The target was a peptidoglycan binding-like domain-containing protein from a Candidatus Nealsonbacteria bacterium; the sequence used may cover just one domain. The site lay mostly in loops, offering aromatic side chains, an acidic side chain and exposed backbone, and reached the edge of a helix.

Target sequence: MTIEELKVKIAEISAFIAQLKAQIAQLLEKEVTEEIPANYRFTINLEYGQTNDDVRYLQIFLKAQGQEIYPEGIVSGWFGPLTKKAVIHFQEKYAQDILVPWELTAGTGFVGQTTRDKINEILGN

The binder was a 114-residue nanobody, which began as: QVQLVESGGGLVQAEGSLRLSCLVSGDISDEYLLGWYRQAPGKQREFVARIYNGVKIEYADSVRGRFTISKDNSKKTLYLQMGSLQPEDTAVYYCRLKQRREYWGQGTQVTVSS

Predicted complex (target, then binder):
């Protein structure tokens, strides 16, 4: 790879980094100003790859469960790898209520009925 | 109503292979457990392999590395590819679906001769 080719690649990476920094700043600002609506209930399945407000509320909830559940604490509205890992941690913490009904021994990262039931119970809704 | 129909059982020599099929008739919910269980004569029915919601696959230790579970959504069919079969694998194999209710197939006999 030539010096000129390396310079072009460095510029491309630098531009991508700048874009990611802007996205992080926007997400951090949104996180500070948003809460789960009063009496909100989780009523639909949530899973990897989704982007919506229900995912954002899930992330707010998972962040509130503490560092052992969601150490990154990112509230983006995008159900990505970190959100999935946090859901798995949550499911394993409450395995008796969430996983045992499905005869599972490990968390799935799929926010289905038993996961939603536990979340809604904790929220008091 | 859901119905499960197994096929693909039979007599096979030790070290041989079989593929079991389970045709699922009716509507599957968007959250489900679908899997294979087996019962040898004089023994309790035991877990073999299962898929939770198309994403989480689990195997019994006794079959791990020899059996592969898979699902073809377009054919509404669950498969169990069984390799390196041993006489101890002889059993009636049952397909199971769990969603709100639990459904079982009638079973298909697998006999592994030595």
């Amino acid at each position: 790879m030539t010096i000129e080719e390396l310079k072009v690649k460095i510029a491309e990476i630098s531009a991508f980094i700048a874009q990611l920094k802007a996205q992080i700043a926007q997400l951090l600002e949104k996180e500070v100003t948003e809460e789960i609506p009063a009496n909100y209930r989780f009523t639909i399945n949530l899973e990897y790859g989704q982007t919506n407000d229900d995912v954002r509320y899930l992330q707010i909830f998972l962040k509130a469960q503490g560092q052992e559940i969601y150490p990154e604490g990112i509230v983006s509205g995008w159900f990505g790898p970190l959100t999935k890992k946090a859901v798995i941690h949550f499911q394993e913490k409450y395995a008796q209520d969430i996983l045992v009904p499905w005869e599972l021994t490990a968390g799935t990262g799929f926010v289905g009925q038993t996961t939603r039931d536990k979340i809604n119970e904790i929220l008091g809704n | 109503q859901v119905q499960l129909v197994e096929s693909g059982g039979g007599l096979v020599q030790a070290e041989g292979s079989l593929r079991l099929s389970c045709l699922v008739s009716g509507d599957i919910s968007d959250e489900y457990l679908l899997g294979w269980y087996r019962q040898a004569p004089g023994k309790q029915r035991e877990f073999v392999a299962r898929i939770y919601n198309g994403v989480k696959i689990e195997y019994a230790d006794s079959v791990r590395g020899r059996f592969t579970i898979s699902k073809d959504n377009s054919k509404k069919t669950l498969y169990l590819q069984m390799g390196s079969l041993q006489p101890e694998d002889t059993a009636v194999y049952y397909c199971r679906l769990k969603q709100r209710r639990e459904y079982w197939g009638q079973g298909t006999q697998v006999t592994v001769s030595s």

All structures and binding outcomes here were computed, not measured. Residues are numbered sequentially along each chain, not by an antibody scheme.

At the start, Glu31 and Leu33 of the binder's CDR1 lay against target Trp102. In CDR2, Tyr52 met target Trp102, Leu104 and Thr108, and Asn53 met target Phe110. Target Glu103 was held by the binder's framework Tyr37, CDR2 Arg50 and CDR3 Arg96.

The first step applied L34M and K56Q to the starting design, and the pair was predicted to favor binding. Binder position 34, in CDR1, made no steady contact either way. In CDR2, Lys56 had only grazed the target loop, whereas the shorter, neutral Gln56 settled against target Leu104 and Thr108. That closer fit may explain the gain, though neither mutation was tested alone. Both were kept.

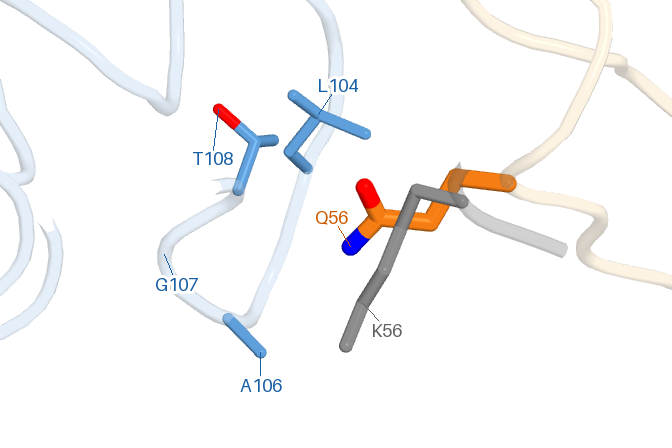
K56Q beside target Leu104, Ala106, Gly107 and Thr108, with the old side chain gray, the new one orange and target residues blue. In every panel, a dashed line is a polar contact in that particular model; the text counts only contacts that most of the models share.

After G54D and V55I, both in CDR2, predicted affinity improved. Binder position 54 stayed out of contact, but Ile55, one carbon larger than valine, now reached target Thr108 and Phe110, plausibly burying more nonpolar surface. Binder Tyr52 also gained contact with that phenylalanine, and binder Gln56 gained a hydrogen bond to the backbone of target Gly107. Both mutations were carried forward.

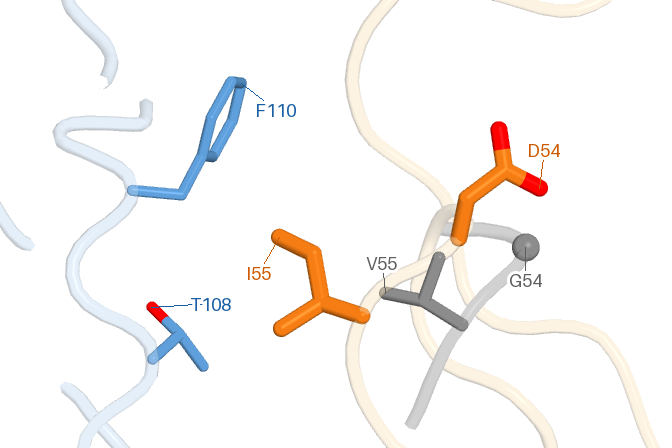
V55I and G54D with target Thr108 and Phe110.

As a variant of the best design so far, Y32M with Y52F was predicted to be a much weaker binder. Binder position 32 brushed target Trp102 before and after. Binder Phe52, lacking the tyrosine hydroxyl, kept target Trp102, Leu104 and Thr108 but lost Phe110. So small a change in contacts did not explain so large a drop. The pair was discarded.

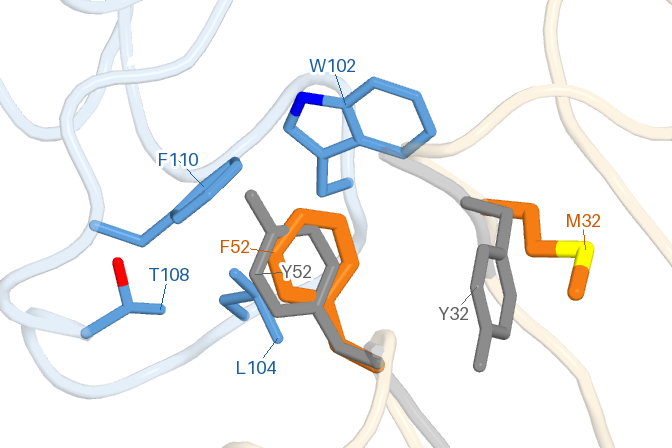
Y52F and Y32M among target Trp102, Leu104, Thr108 and Phe110.

Applied to the best design so far, E31F and Q56L strongly disfavored predicted binding and were dropped. Binder Glu31 had rested on target Trp102, Phe110 and Gly112, hydrogen bonding to the tryptophan and to the backbone of target Gln113. Binder Gln56 had bonded to the target backbone at Ala106 and Gly107. Nonpolar side chains cannot form such bonds, a possible cause, but the variant could not be placed reliably.

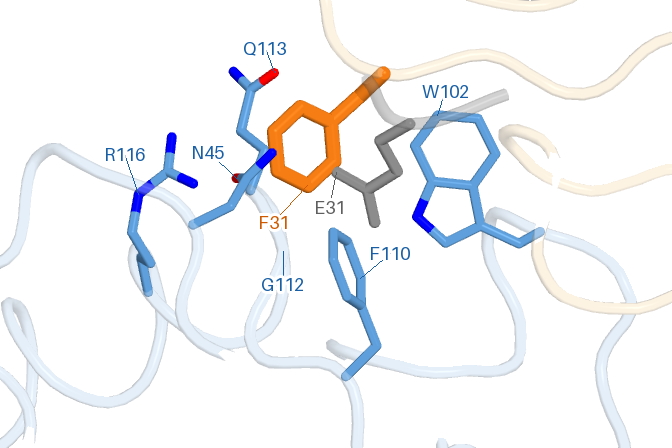
E31F near target Trp102, Phe110, Gly112 and Gln113.

With L33R and Y52P, computed affinity fell sharply, and neither was retained. No dependable arrangement of the complex emerged. Arginine put a long, charged chain where binder Leu33 had fitted against target Trp102 and Glu103, while proline removed the aromatic ring of binder Tyr52 and restricted the backbone. Either could have disrupted the packing.

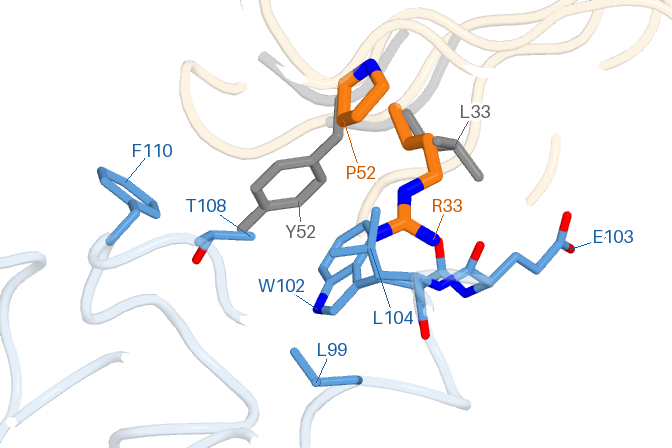
Y52P and L33R laid onto the earlier design's pose, with target Trp102, Glu103, Leu104, Thr108 and Phe110.

The variant carrying E31D and I55A was modelled as a far weaker binder and set aside. Binder Asp31 kept the backbone bond to target Gln113 but lost the hydrogen bond to Trp102 and the contact with Phe110. Binder Ala55 also lost that phenylalanine and only skimmed target Thr108, and binder Gln56 lost its backbone bonds. Both new side chains may have been too short.

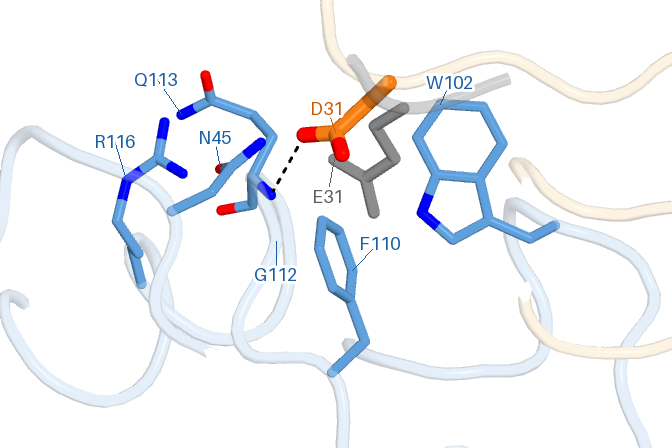
E31D with target Trp102, Phe110, Gly112 and Gln113.

Introducing L33R with Y52W was predicted to disfavor binding heavily, so the design stayed as it was. The model gave no trustworthy placement, even with an aromatic ring kept at binder position 52. Either the arginine or the larger ring could have been responsible.

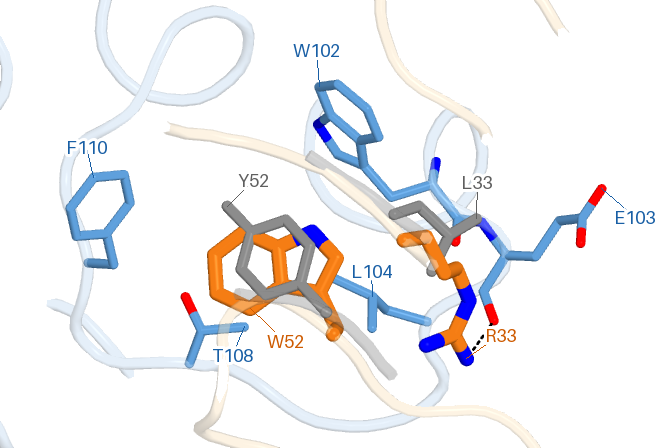
Y52W and L33R beside target Trp102, Glu103, Leu104, Thr108 and Phe110.

Following Y52L and Q56H, expected affinity was greatly reduced, and the pair was rejected. Both binder positions lost contact with target Leu104, and His56 lay on target Thr108 without glutamine's backbone bonds. Binder Arg50 also lost its salt bridge to target Glu103, suggesting that the disturbance spread across the site.

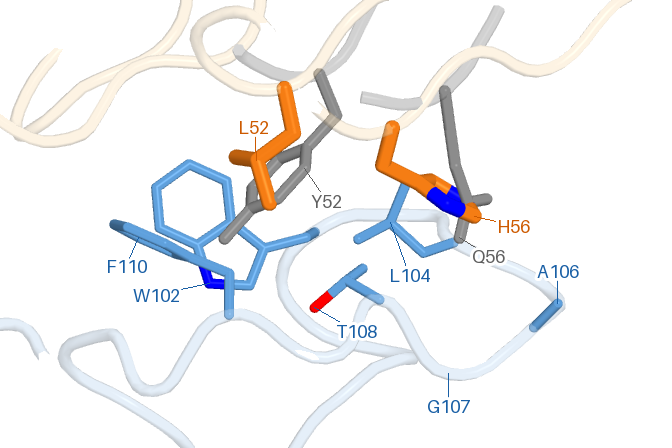
Y52L and Q56H with target Trp102, Leu104, Ala106, Gly107, Thr108 and Phe110.

The next step, D30W with R50Y, gave a much weaker predicted binder and was not kept. Binder Trp30 leaned on target Asn45, while binder Tyr50 turned to target Leu104 and the Thr105 backbone, giving up arginine's hold on Glu103. Binder Leu33 and Tyr37 lost that glutamate too. The new contacts apparently could not replace those around the target's charge.

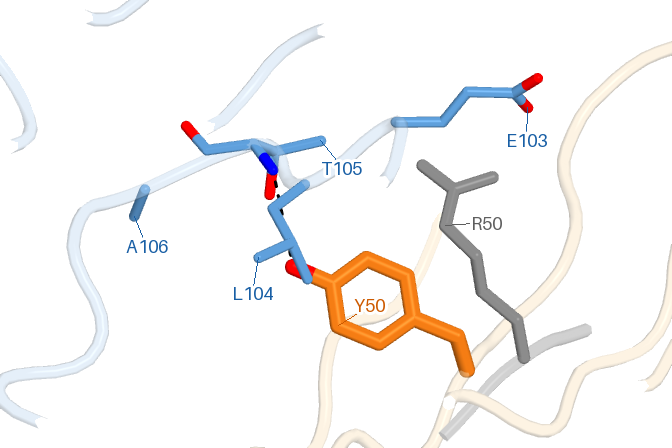
R50Y beside target Glu103, Leu104, Thr105 and Ala106.

Applied together, E31F and I55W strongly disfavored binding in the model and were abandoned. The binder's position on the target became uncertain, so no new contacts could be assigned. Phenylalanine removed the hydrogen-bonding carboxylate of binder Glu31, and tryptophan added bulk where binder Ile55 had met target Thr108 and Phe110. Lost bonds, crowding or both may have contributed.

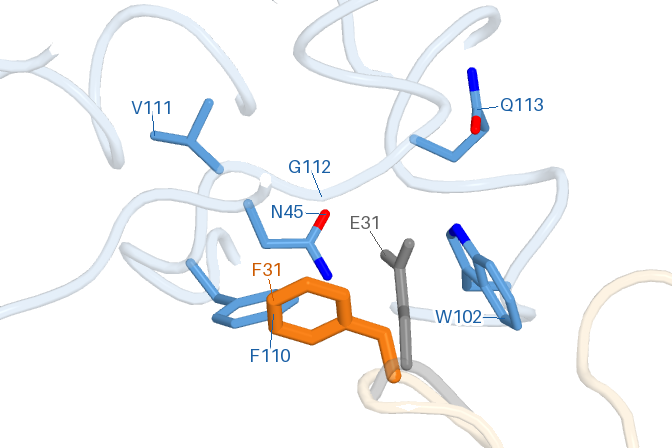
E31F laid onto the earlier design's pose, with target Trp102, Phe110, Gly112 and Gln113.

After E31D and R50L, predicted affinity dropped steeply. Binder Asp31 again lost target Phe110 and the hydrogen bond to Trp102. Binder Leu50 still touched target Glu103, but without a salt bridge or hydrogen bond. Binder Glu58 picked up contacts with target Leu104 and Thr105, seemingly too little to compensate. Neither mutation was adopted.

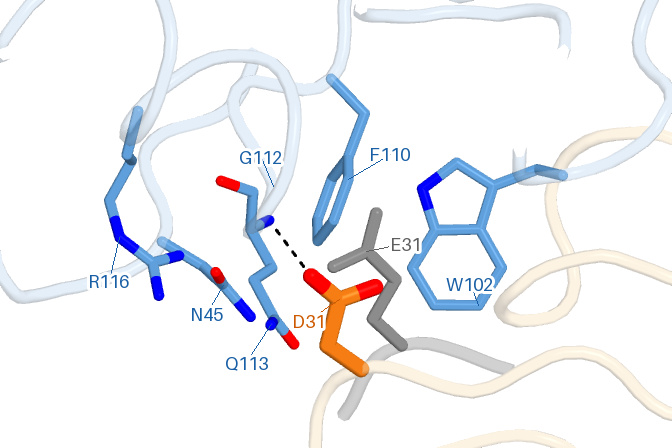
E31D beside target Trp102, Phe110, Gly112 and Gln113.

The variant with D30S and R96E was computed to be a far weaker binder and was discarded. In CDR1, Ser30 formed a hydrogen bond to target Asn45, which aspartate had only brushed. In CDR3, reversing the charge at position 96 removed the salt bridge to target Glu103, and binder Leu33 lost contact with the same residue. Swapping an attraction for a likely repulsion was the more plausible source of the loss.

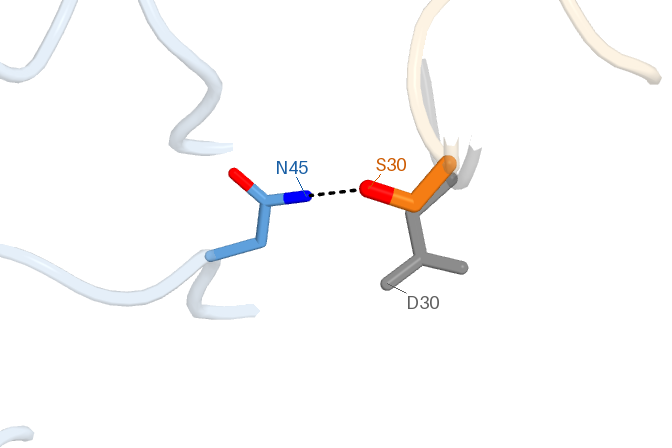
D30S next to target Asn45.

Applied to the best design so far, E31Q and N53E were predicted to disfavor binding severely, and both were dropped. Glutamine kept the length of binder Glu31 but not its charge, while glutamate added a charge where binder Asn53 had lightly touched the nonpolar ring of target Phe110. Either change may have mattered; with no reliable structure, the contacts could not say which.

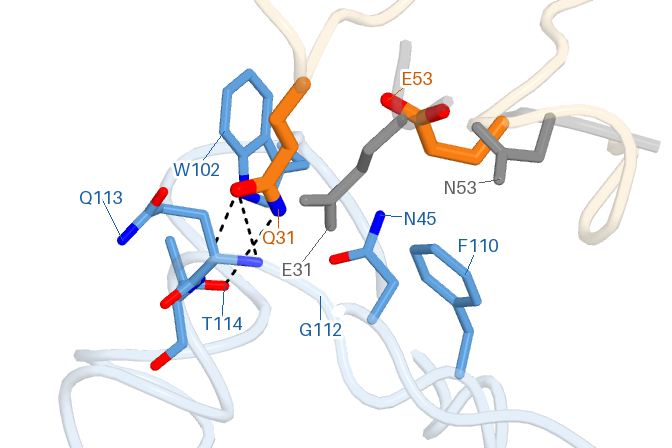
E31Q and N53E with target Trp102, Phe110, Gly112 and Gln113.

With L33N and Q56N, modelled affinity was reduced, and the pair was not retained. Binder Asn33 traded leucine's packing against target Trp102 and Glu103 for a hydrogen bond to the tryptophan's backbone. Binder Asn56 stayed on target Leu104 but no longer bonded to the backbone at Ala106 and Gly107, perhaps because asparagine is one carbon shorter than glutamine.

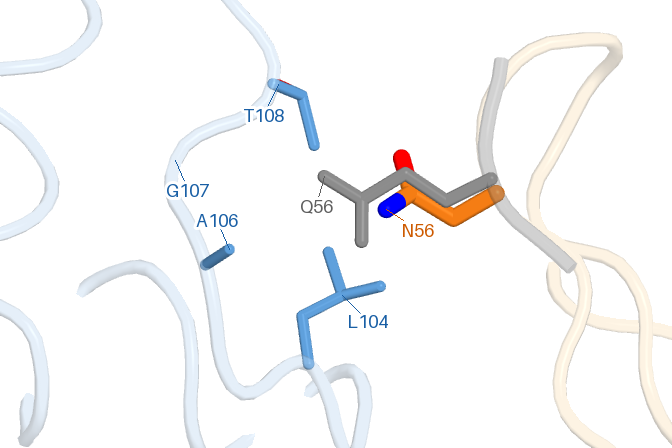
Q56N beside target Leu104, Ala106, Gly107 and Thr108.

Combining Y32L with Y52W produced a much weaker predicted binder, which was set aside. Binder Leu32 grazed target Trp102 as tyrosine had, and binder Trp52 kept target Trp102, Leu104, Thr108 and Phe110. The contacts therefore offered no explanation: touching the same residues did not guarantee an equally good fit.

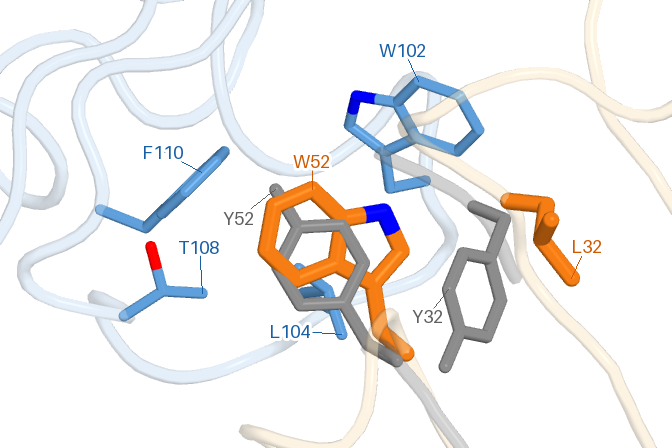
Y52W and Y32L among target Trp102, Leu104, Thr108 and Phe110.

Introducing N53L and E58L, both in CDR2, was predicted to favor binding, and both were carried forward. Binder Leu53 rested against target Phe110, where asparagine had made only slight contact, and binder Leu58 just reached target Thr105, whereas glutamate had no steady partner. Binder Tyr52 lost target Phe110, and binder Lys98 lost its bond to the backbone of target Pro101. A nonpolar side chain on the aromatic ring may have outweighed these losses, although removing the charge at position 58 could also have helped.

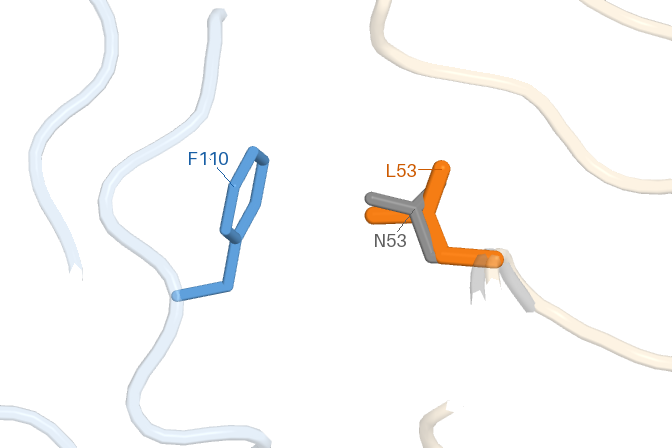
N53L next to target Phe110.

After Q56K and E102T, computed affinity was lower than that of the best design so far, so neither was kept. Binder position 102, in CDR3, had no steady contact before or after. Binder Lys56 lay on target Leu104 and Thr108 but lacked glutamine's bonds to the Ala106 and Gly107 backbone. Binder Lys98 regained its bond to target Pro101, apparently without making up the difference. Like the first step, this suggested a preference for glutamine over lysine at position 56.

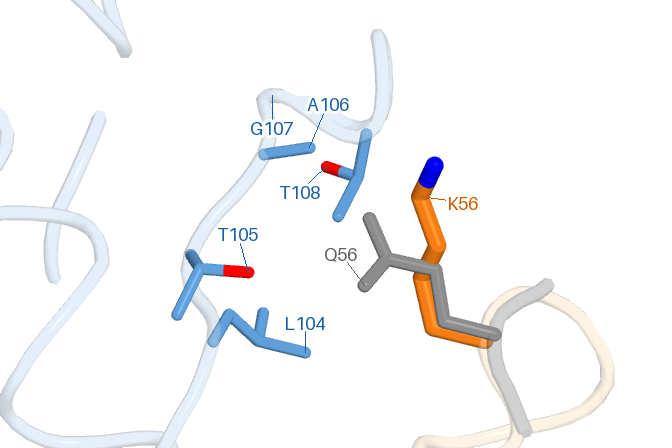
Q56K with target Leu104, Thr105, Ala106, Gly107 and Thr108.

As a variant of the best design so far, L33I with K98F was expected to be a weaker binder and was rejected. Binder Ile33 kept target Trp102 but lost Glu103, possibly because isoleucine branches closer to the backbone. In CDR3, Phe98 settled on the tryptophan that lysine had only skimmed, while binder Glu31 lost its hydrogen bond to it. The added aromatic contact seemed not to repay what was lost.

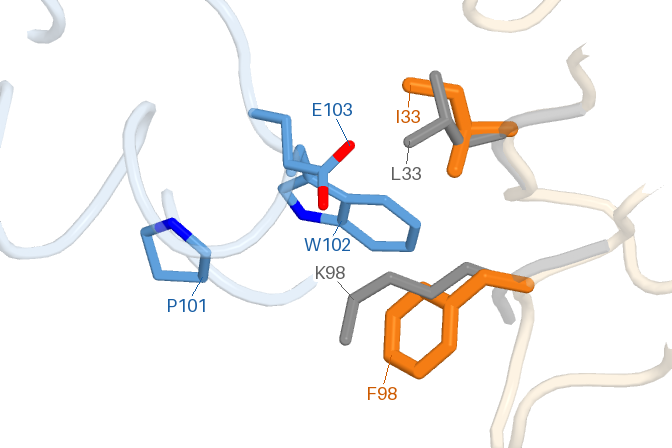
L33I and K98F beside target Pro101, Trp102 and Glu103.

The best design overall carried L34M, N53L, G54D, V55I, K56Q and E58L. It was predicted to bind far better than the starting nanobody, with moderate confidence in the modelled interface.

Final sequence: QVQLVESGGGLVQAEGSLRLSCLVSGDISDEYLMGWYRQAPGKQREFVARIYLDIQILYADSVRGRFTISKDNSKKTLYLQMGSLQPEDTAVYYCRLKQRREYWGQGTQVTVSS

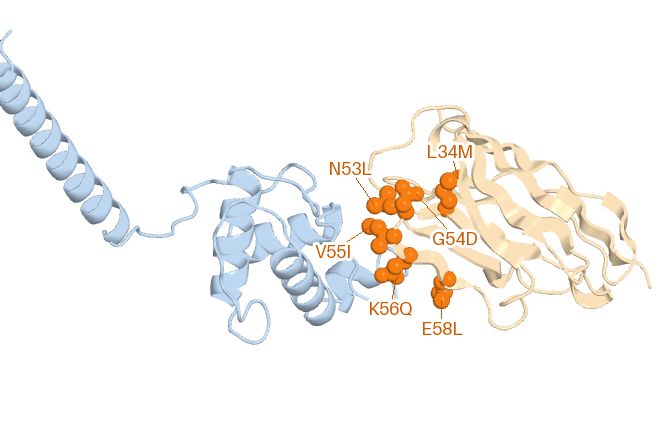
The whole final complex, with the target pale blue, the binder pale orange and the side chains that differ from the start as orange spheres.

Because mutations always came in pairs, the preferences of single positions remain inferences. The predictions favored arginines at binder positions 50 and 96 facing target Glu103. Around target Trp102, they favored glutamate at binder position 31 for its reach and hydrogen bonds, leucine at 33 for nonpolar packing, and tyrosine at 52, where even variants with other aromatic rings fared poorly. Target Phe110 was best served by the medium-sized aliphatic side chains of binder Leu53 and Ile55, and the exposed target backbone at Ala106 and Gly107 by the amide of binder Gln56. The predictions argued against shortening the side chains at binder positions 31, 55 and 56, placing bulky rings at 31 or 55, making 33 polar or charged, and removing or reversing the positive charges that met target Glu103.